Q: How does a binder grip a surface where greasy side chains lie among acids and bases? It has to bury the former without stranding the charges of the latter. The target here is a Flavobacteriaceae toxin of the RelE/ParE family, from a type II toxin-antitoxin system.

Target sequence: MSNYRISIEEDAKFDIAEGYDWYSKISEKVSDSFLVQIKKTIEYLEQDPFLFQLIYKNYRQVPVKKFPFVIIYKVETQSVKIYRVFPTKMDPSSKFKILRN

Starting nanobody: EVQLVESGGGVVQPGRSLRLSCAASGFTFSGSSMHWVRQAPGKGLEWIGNIRRRGPTKYNPSLKSLVTISRDDSTNTLYLQMNSLRAEDTAIYYCAKRSLEAFLLQDDDYFDYWGKGTLVTVSS

Computed backbone of the complex, before any changes:
Amino acid sequence: MSNYRISIEEDAKFDIAEGYDWYSKISEKVSDSFLVQIKKTIEYLEQDPFLFQLIYKNYRQVPVKKFPFVIIYKVETQSVKIYRVFPTKMDPSSKFKILRN
Amino acid sequence: EVQLVESGGGVVQPGRSLRLSCAASGFTFSGSSMHWVRQAPGKGLEWIGNIRRRGPTKYNPSLKSLVTISRDDSTNTLYLQMNSLRAEDTAIYYCAKRSLEAFLLQDDDYFDYWGKGTLVTVSS
């Protein structure tokens, strides 16, 4: 079992905050659950980031349980960089355009 | 930038009550969980309790009967009411919070923003 160092890029922090704010308008319970599921997904990546498929160049994605979001990340030497947190129904070409930049 | 500024400390006689304030700025106060922590001379940090958004509170069991945490989201102010103060309550009192990154990456007892503290001295 390996422990990878996790870093969260600024764009990913904004993505998470935006999702949290959206769910807060529905209820505090739903928005809290969103953050908890993000945290659990990050904890899973810390242990084994290679279980999820490559989607574009070296980017990988992992679904967030119970929510229609994916975490987009790359694995580097003993670290994982989280780049974006996208809704699952965003089409692939839109994701690739954002990730290129 | 996140800023937390405690006030209301001072010298107080045993048995009296004291209310501490924490003025917050640089973040959305009403959406944040806030914490009080104290440190007595020569001792480690002791968590007092927290208050979540919308007001639910949780307290250190050893202090629960002595303290009340409240918040005023209209003035971005966190409060600590302390009653029946004893000499052992002499400490520097801090307000603290966790950023989103700290919540996501650190254990539940990690705080990345702290005020400078306010000294409460309980003496006769």

A: The nanobody's CDR3 loop covers a hydrophobic patch flanked by lysines, while CDR2 faces acidic helical residues. All structures and outcomes here are computed, with none tested by experiment. Numbering is sequential along each chain, not by an antibody scheme.

Q: Binder Leu104 nestles against target Ile8, Ile38, Lys39 and Ile42. What does Leu104→Lys do to the strength of the complex?

A: It is predicted to weaken it, and no reliable binding pose emerges. Burying a charge among isoleucines, beside another lysine, is probably costly.

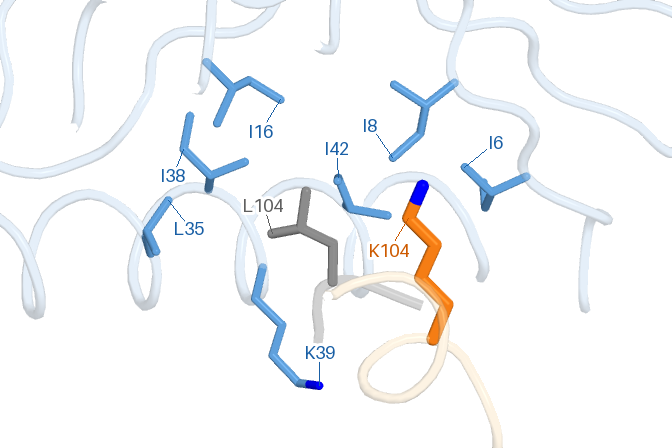
Leu104→Lys overlaid on the earlier pose near target Ile8, Ile38, Lys39 and Ile42, with the old side chain gray, the new one orange and target residues blue. These views use one predicted model apiece and draw its polar contacts as dashes; the text counts only contacts that most of the models share.

Q: Binder Phe111 has no consistent target contact. What's the verdict on Phe111→Gly?

A: Unfavourable, with weaker predicted binding and an uncertain pose. Contacts don't explain this, though the ring may support CDR3's shape.

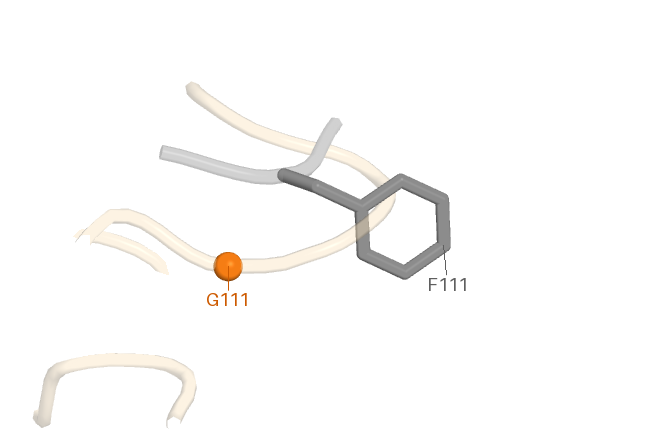
Phe111→Gly, with no target residue near enough to show.

Q: Binder Arg54 only grazes target Glu28. Does Arg54→Ile + Leu104→His, which also replaces the leucine among the isoleucines, leave binding intact?

A: No, it impairs predicted binding and leaves the pose unresolved. Histidine may be too polar for that patch, but neither change is isolated.

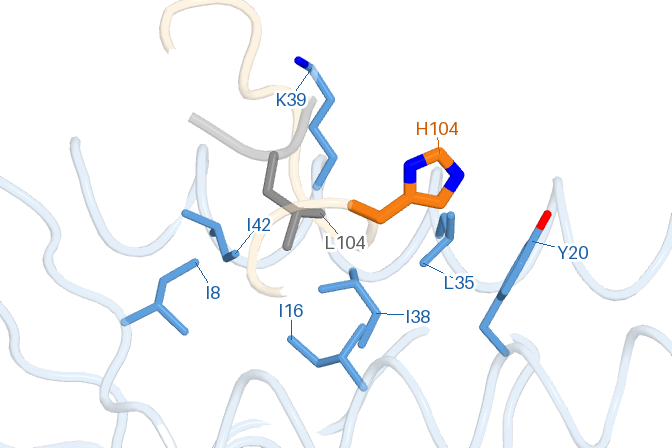
Leu104→His overlaid on the earlier pose near target Ile8, Ile38 and Ile42.

Q: Would you expect Arg54→Lys, at that glancing contact, to destabilise the complex?

A: No, stability is expected to stay about the same. Lysine keeps the charge and likewise brushes target Glu28. The starting sequence remains the working design.

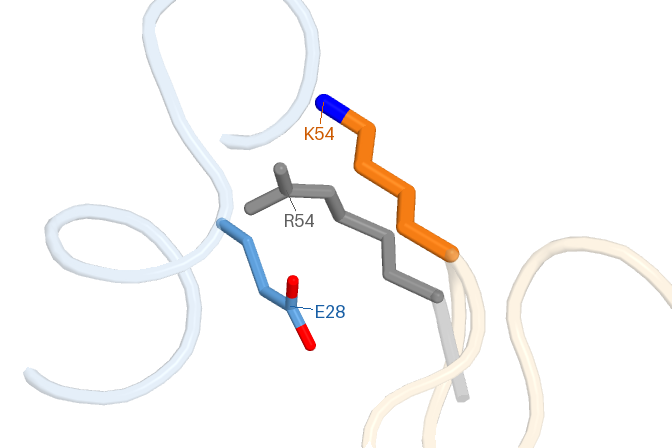
Arg54→Lys beside target Glu28.

Q: Binder Gly31 skims target Tyr20, while binder Phe103 rests on target Leu35 and makes a backbone hydrogen bond to Lys39. With Gly31→Lys + Phe103→Pro, would the complex be more or less stable?

A: Less stable, by prediction, with no dependable pose. Proline could distort the backbone at that bond, although either change may be responsible.

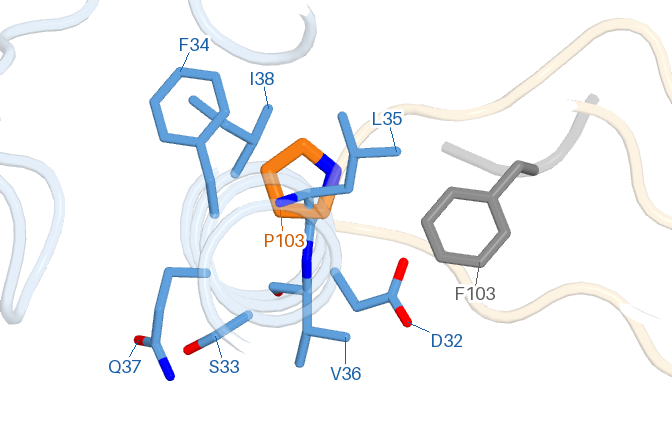
Phe103→Pro overlaid on the earlier pose near target Leu35 and Ile38.

Q: Returning to the residues by target Glu28 and the isoleucines, what consequence does Arg54→Asn + Leu104→Tyr have?

A: Computed binding becomes weaker, and the binder's placement is unclear. Tyrosine's bulk and hydroxyl may fit poorly where leucine sits, though asparagine could contribute.

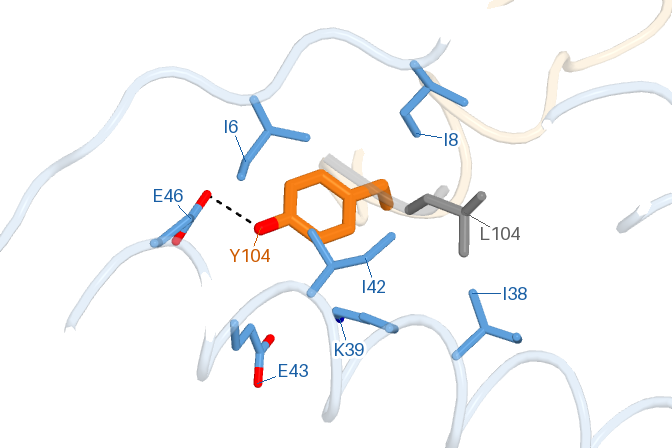
Leu104→Tyr near target Ile8, Ile38, Lys39 and Ile42.

Q: Binder Arg53 hydrogen-bonds to target Tyr20 and lies against Glu28. What does Arg53→Ser do to the complex?

A: It weakens the modelled complex, leaving no trustworthy pose. Serine is probably too short to make those contacts.

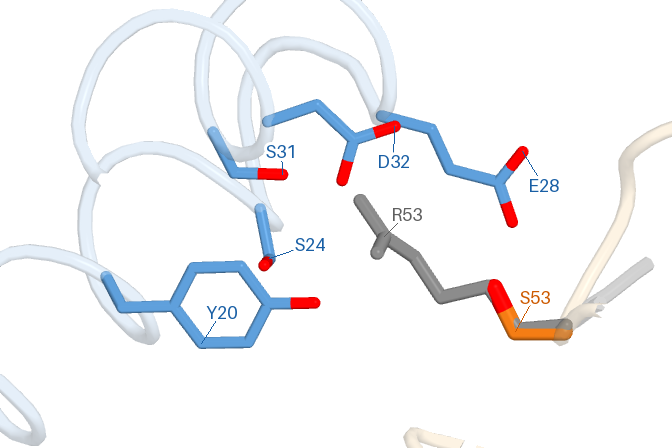
Arg53→Ser overlaid on the earlier pose near target Tyr20 and Glu28.

Q: And the verdict on Arg53→Thr, replacing the same contacts?

A: Unfavourable: predicted binding falls and the pose is again uncertain. Both small alcohols lack arginine's reach and charge, either of which may matter on this acidic face.

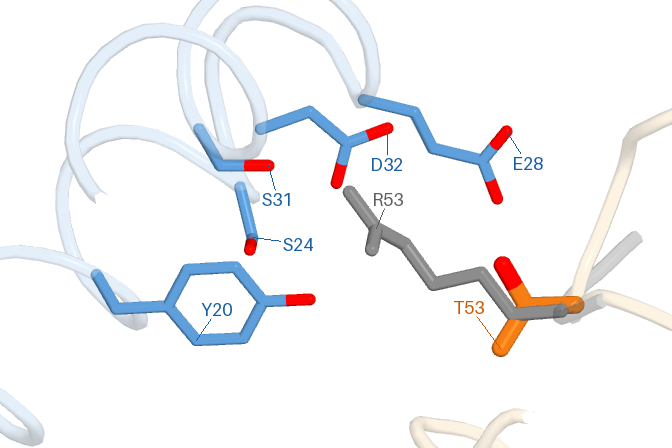
Arg53→Thr overlaid on the earlier pose near target Tyr20 and Glu28.

Q: Binder Leu105 covers Ile6 and Ile8 on a target strand. Does Leu105→Asp leave binding intact?

A: No, binding is predicted to suffer, without a settled pose. A carboxylate there would probably shed water and find no polar partner in return.

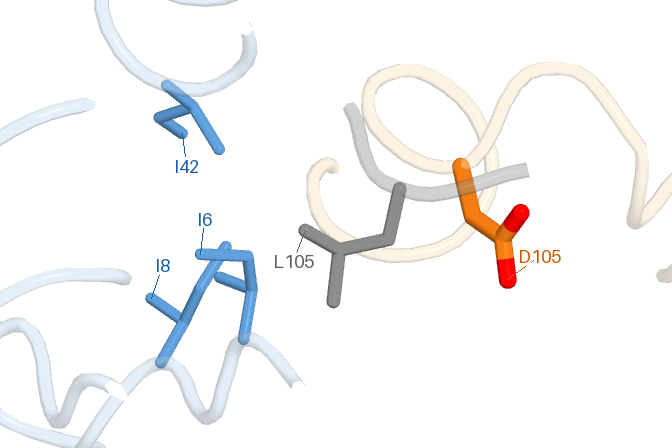
Leu105→Asp near target Ile6, Ile8 and Ile42.

Q: Binder Pro56 makes no lasting target contact. Would you expect Pro56→Thr to destabilise the complex?

A: No, it is predicted to stabilise it, and this variant becomes the working design. Threonine scarcely reaches target Glu28, but binder Arg52 now leans against that residue. Removing proline may let CDR2 settle more closely.

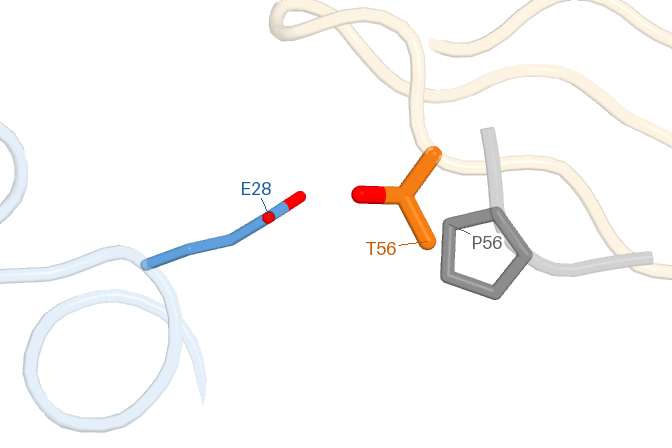
Pro56→Thr beside target Glu28.

Q: Binder Arg54 now hydrogen-bonds to the backbone of target Ser24, and Phe103 still meets target Leu35 and Lys39. Would Arg54→Ser + Phe103→Ile make the complex more or less stable?

A: More stable in the prediction, so both changes join the working design. Ser54 nudges against target Glu28 and hydrogen-bonds to it. Ile103 keeps the backbone bond to Lys39 but loses Leu35. Binder Leu104 trades target Ile42 for Ile16, Leu105 picks up Ile42, and binder Asp108 loses a salt bridge to Lys39. The new bond or the repacking may explain the gain, so neither change gets sole credit.

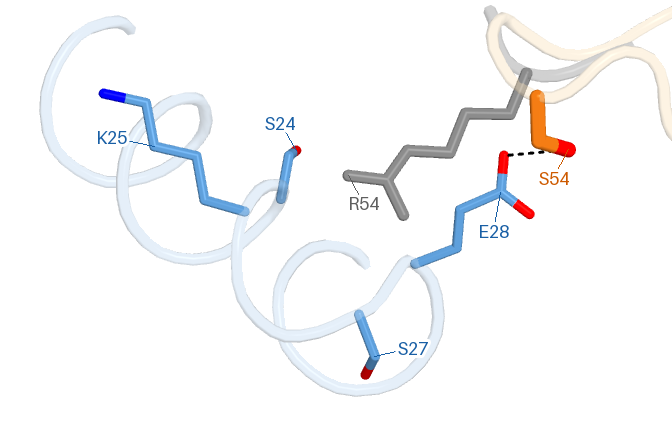
Arg54→Ser near target Ser24 and Glu28.

Q: Binder Leu100 sits against target Lys13, Ile16, Ala17 and Leu35. What consequence does Leu100→Lys have?

A: Predicted binding becomes much weaker, with no credible pose. The change likely pushes a positive charge into a largely nonpolar spot beside target Lys13.

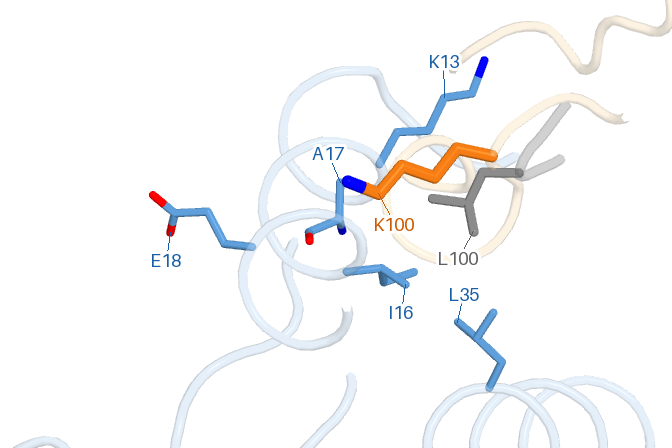
Leu100→Lys overlaid on the earlier pose near target Lys13, Ile16, Ala17 and Leu35.

Q: Binder Gly31, in CDR1, has no persistent contact in the working design. What does Gly31→Lys alone do to the complex?

A: It strengthens the modelled complex and is carried forward. Lys31 lies against target Asp21 and forms a salt bridge, the likely source of the gain. Binder Arg53 gains packing with target Tyr20 and Leu104 regains Ile42, while Ser54 loses its packing with Glu28. This casts suspicion on proline in the earlier pairing, although the surrounding sequence differs.

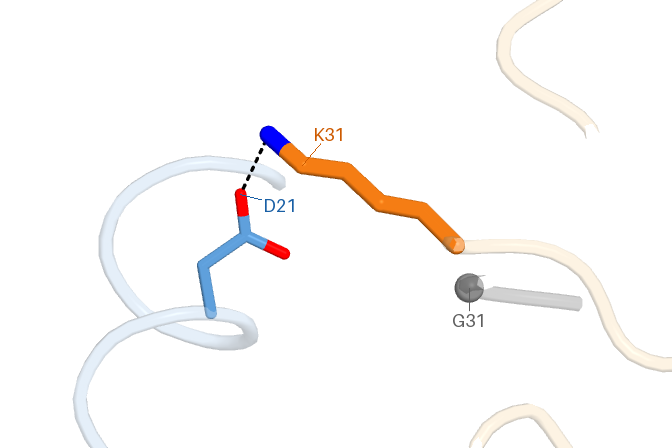
Gly31→Lys beside target Asp21.

Q: Binder Arg52 hydrogen-bonds to target Tyr20 and forms salt bridges with Glu28 and Asp32. What's the verdict on Arg52→Glu?

A: Strongly unfavourable, with far weaker predicted binding. Glutamate sits near both acids, probably turning attraction into repulsion. Binder Arg53 gains hydrogen bonds to target Tyr20, Ser24 and Ser31 but loses its salt bridge with Asp21, and Leu104 parts from target Ile42.

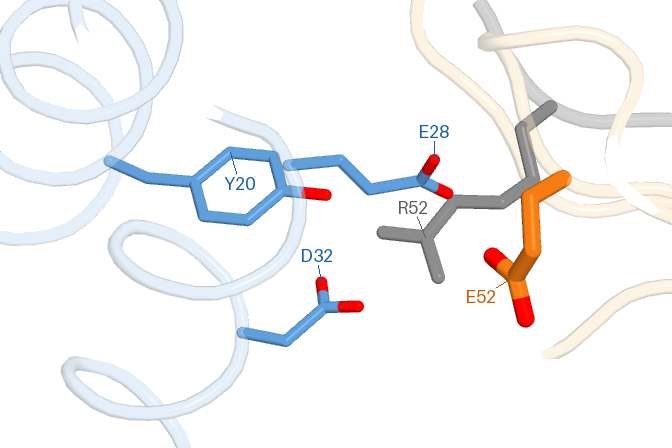
Arg52→Glu near target Tyr20, Glu28 and Asp32.

Q: Binder Lys31 pairs with target Asp21, and Thr56 grazes target Glu28. Does Lys31→Asp + Thr56→Asn leave binding intact?

A: No, predicted binding is badly impaired and the pose is unresolved. Setting an acid opposite Asp21 is a plausible cause, but asparagine's share is unknown.

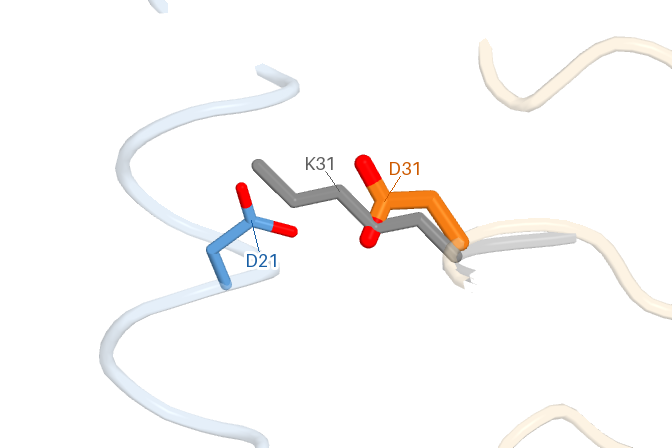
Lys31→Asp overlaid on the earlier pose beside target Asp21.

Q: Binder Leu100 touches target Lys13 and Ile16, while Leu104 meets target Ile8, Ile16, Ile38, Lys39 and Ile42. Would you expect Leu100→Val + Leu104→Glu to destabilise the complex?

A: Yes, a large loss of stability is expected, with no reliable pose. Glutamate probably suits the isoleucines poorly, and the shorter valine may also lose packing.

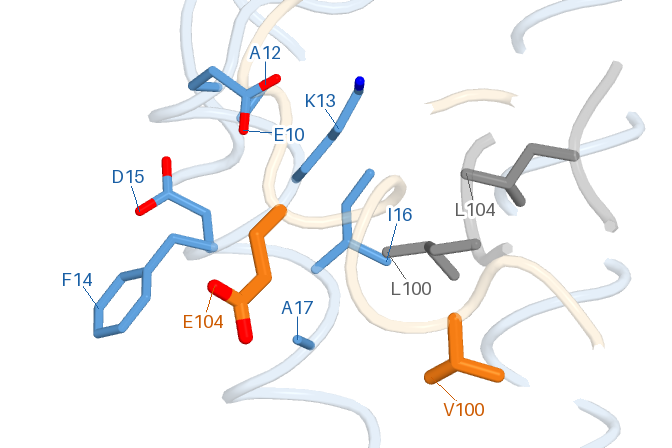
Leu100→Val + Leu104→Glu overlaid on the earlier pose, with target Lys13, Ile16 and Ala17.

Q: What consequence does Arg52→Tyr have, replacing the arginine that bridges target Glu28 and Asp32?

A: Computed binding becomes much weaker. Tyrosine rests against both acids and hydrogen-bonds to Asp32, while binder Leu100 gains target Leu35. These contacts apparently cannot replace the positive charge, which both substitutions at position 52 remove.

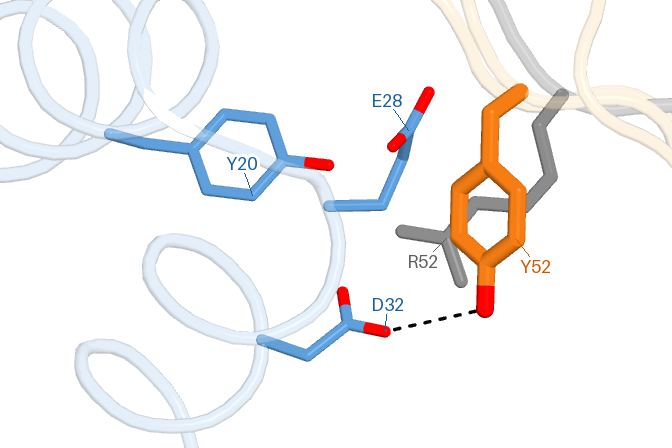
Arg52→Tyr near target Tyr20, Glu28 and Asp32.

Q: Which design comes out best overall?

A: The one carrying Gly31→Lys + Arg54→Ser + Pro56→Thr + Phe103→Ile. It is predicted to bind far better than the start, with moderate confidence in its modelled interface.

Its sequence: EVQLVESGGGVVQPGRSLRLSCAASGFTFSKSSMHWVRQAPGKGLEWIGNIRRSGTTKYNPSLKSLVTISRDDSTNTLYLQMNSLRAEDTAIYYCAKRSLEAILLQDDDYFDYWGKGTLVTVSS

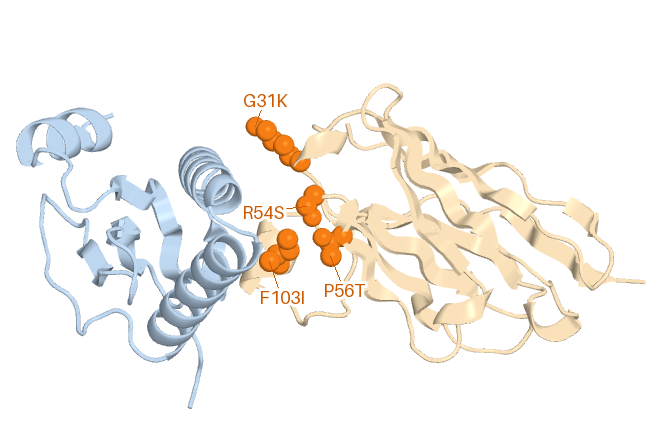
The whole final complex, with the target pale blue, the binder pale orange and side chains that differ from the start as orange spheres.

Q: So what does this target want from a binder?

A: The predictions favour long, positive side chains facing the target's acids: binder Arg52 for Glu28 and Asp32, and Lys31 and Arg53 for Asp21, with both arginines also engaging target Tyr20. They favour binder leucines at 100, 104 and 105 over the target's Ile6, Ile8, Ile16, Ile38 and Ile42. Around that patch, binder Glu101 pairs with target Lys13, and Ile103 and Gln106 make backbone hydrogen bonds to target Lys39. Threonine is preferred to proline at binder position 56, while Ser54 and Ile103 are supported only as a pair.

The predictions disfavour charges in place of the three leucines, an acidic or neutral aromatic residue at 52, short side chains at 53 and glycine at 111. On the less direct evidence of paired changes, they also argue against an acid at 31, proline at 103 and polar rings at 104.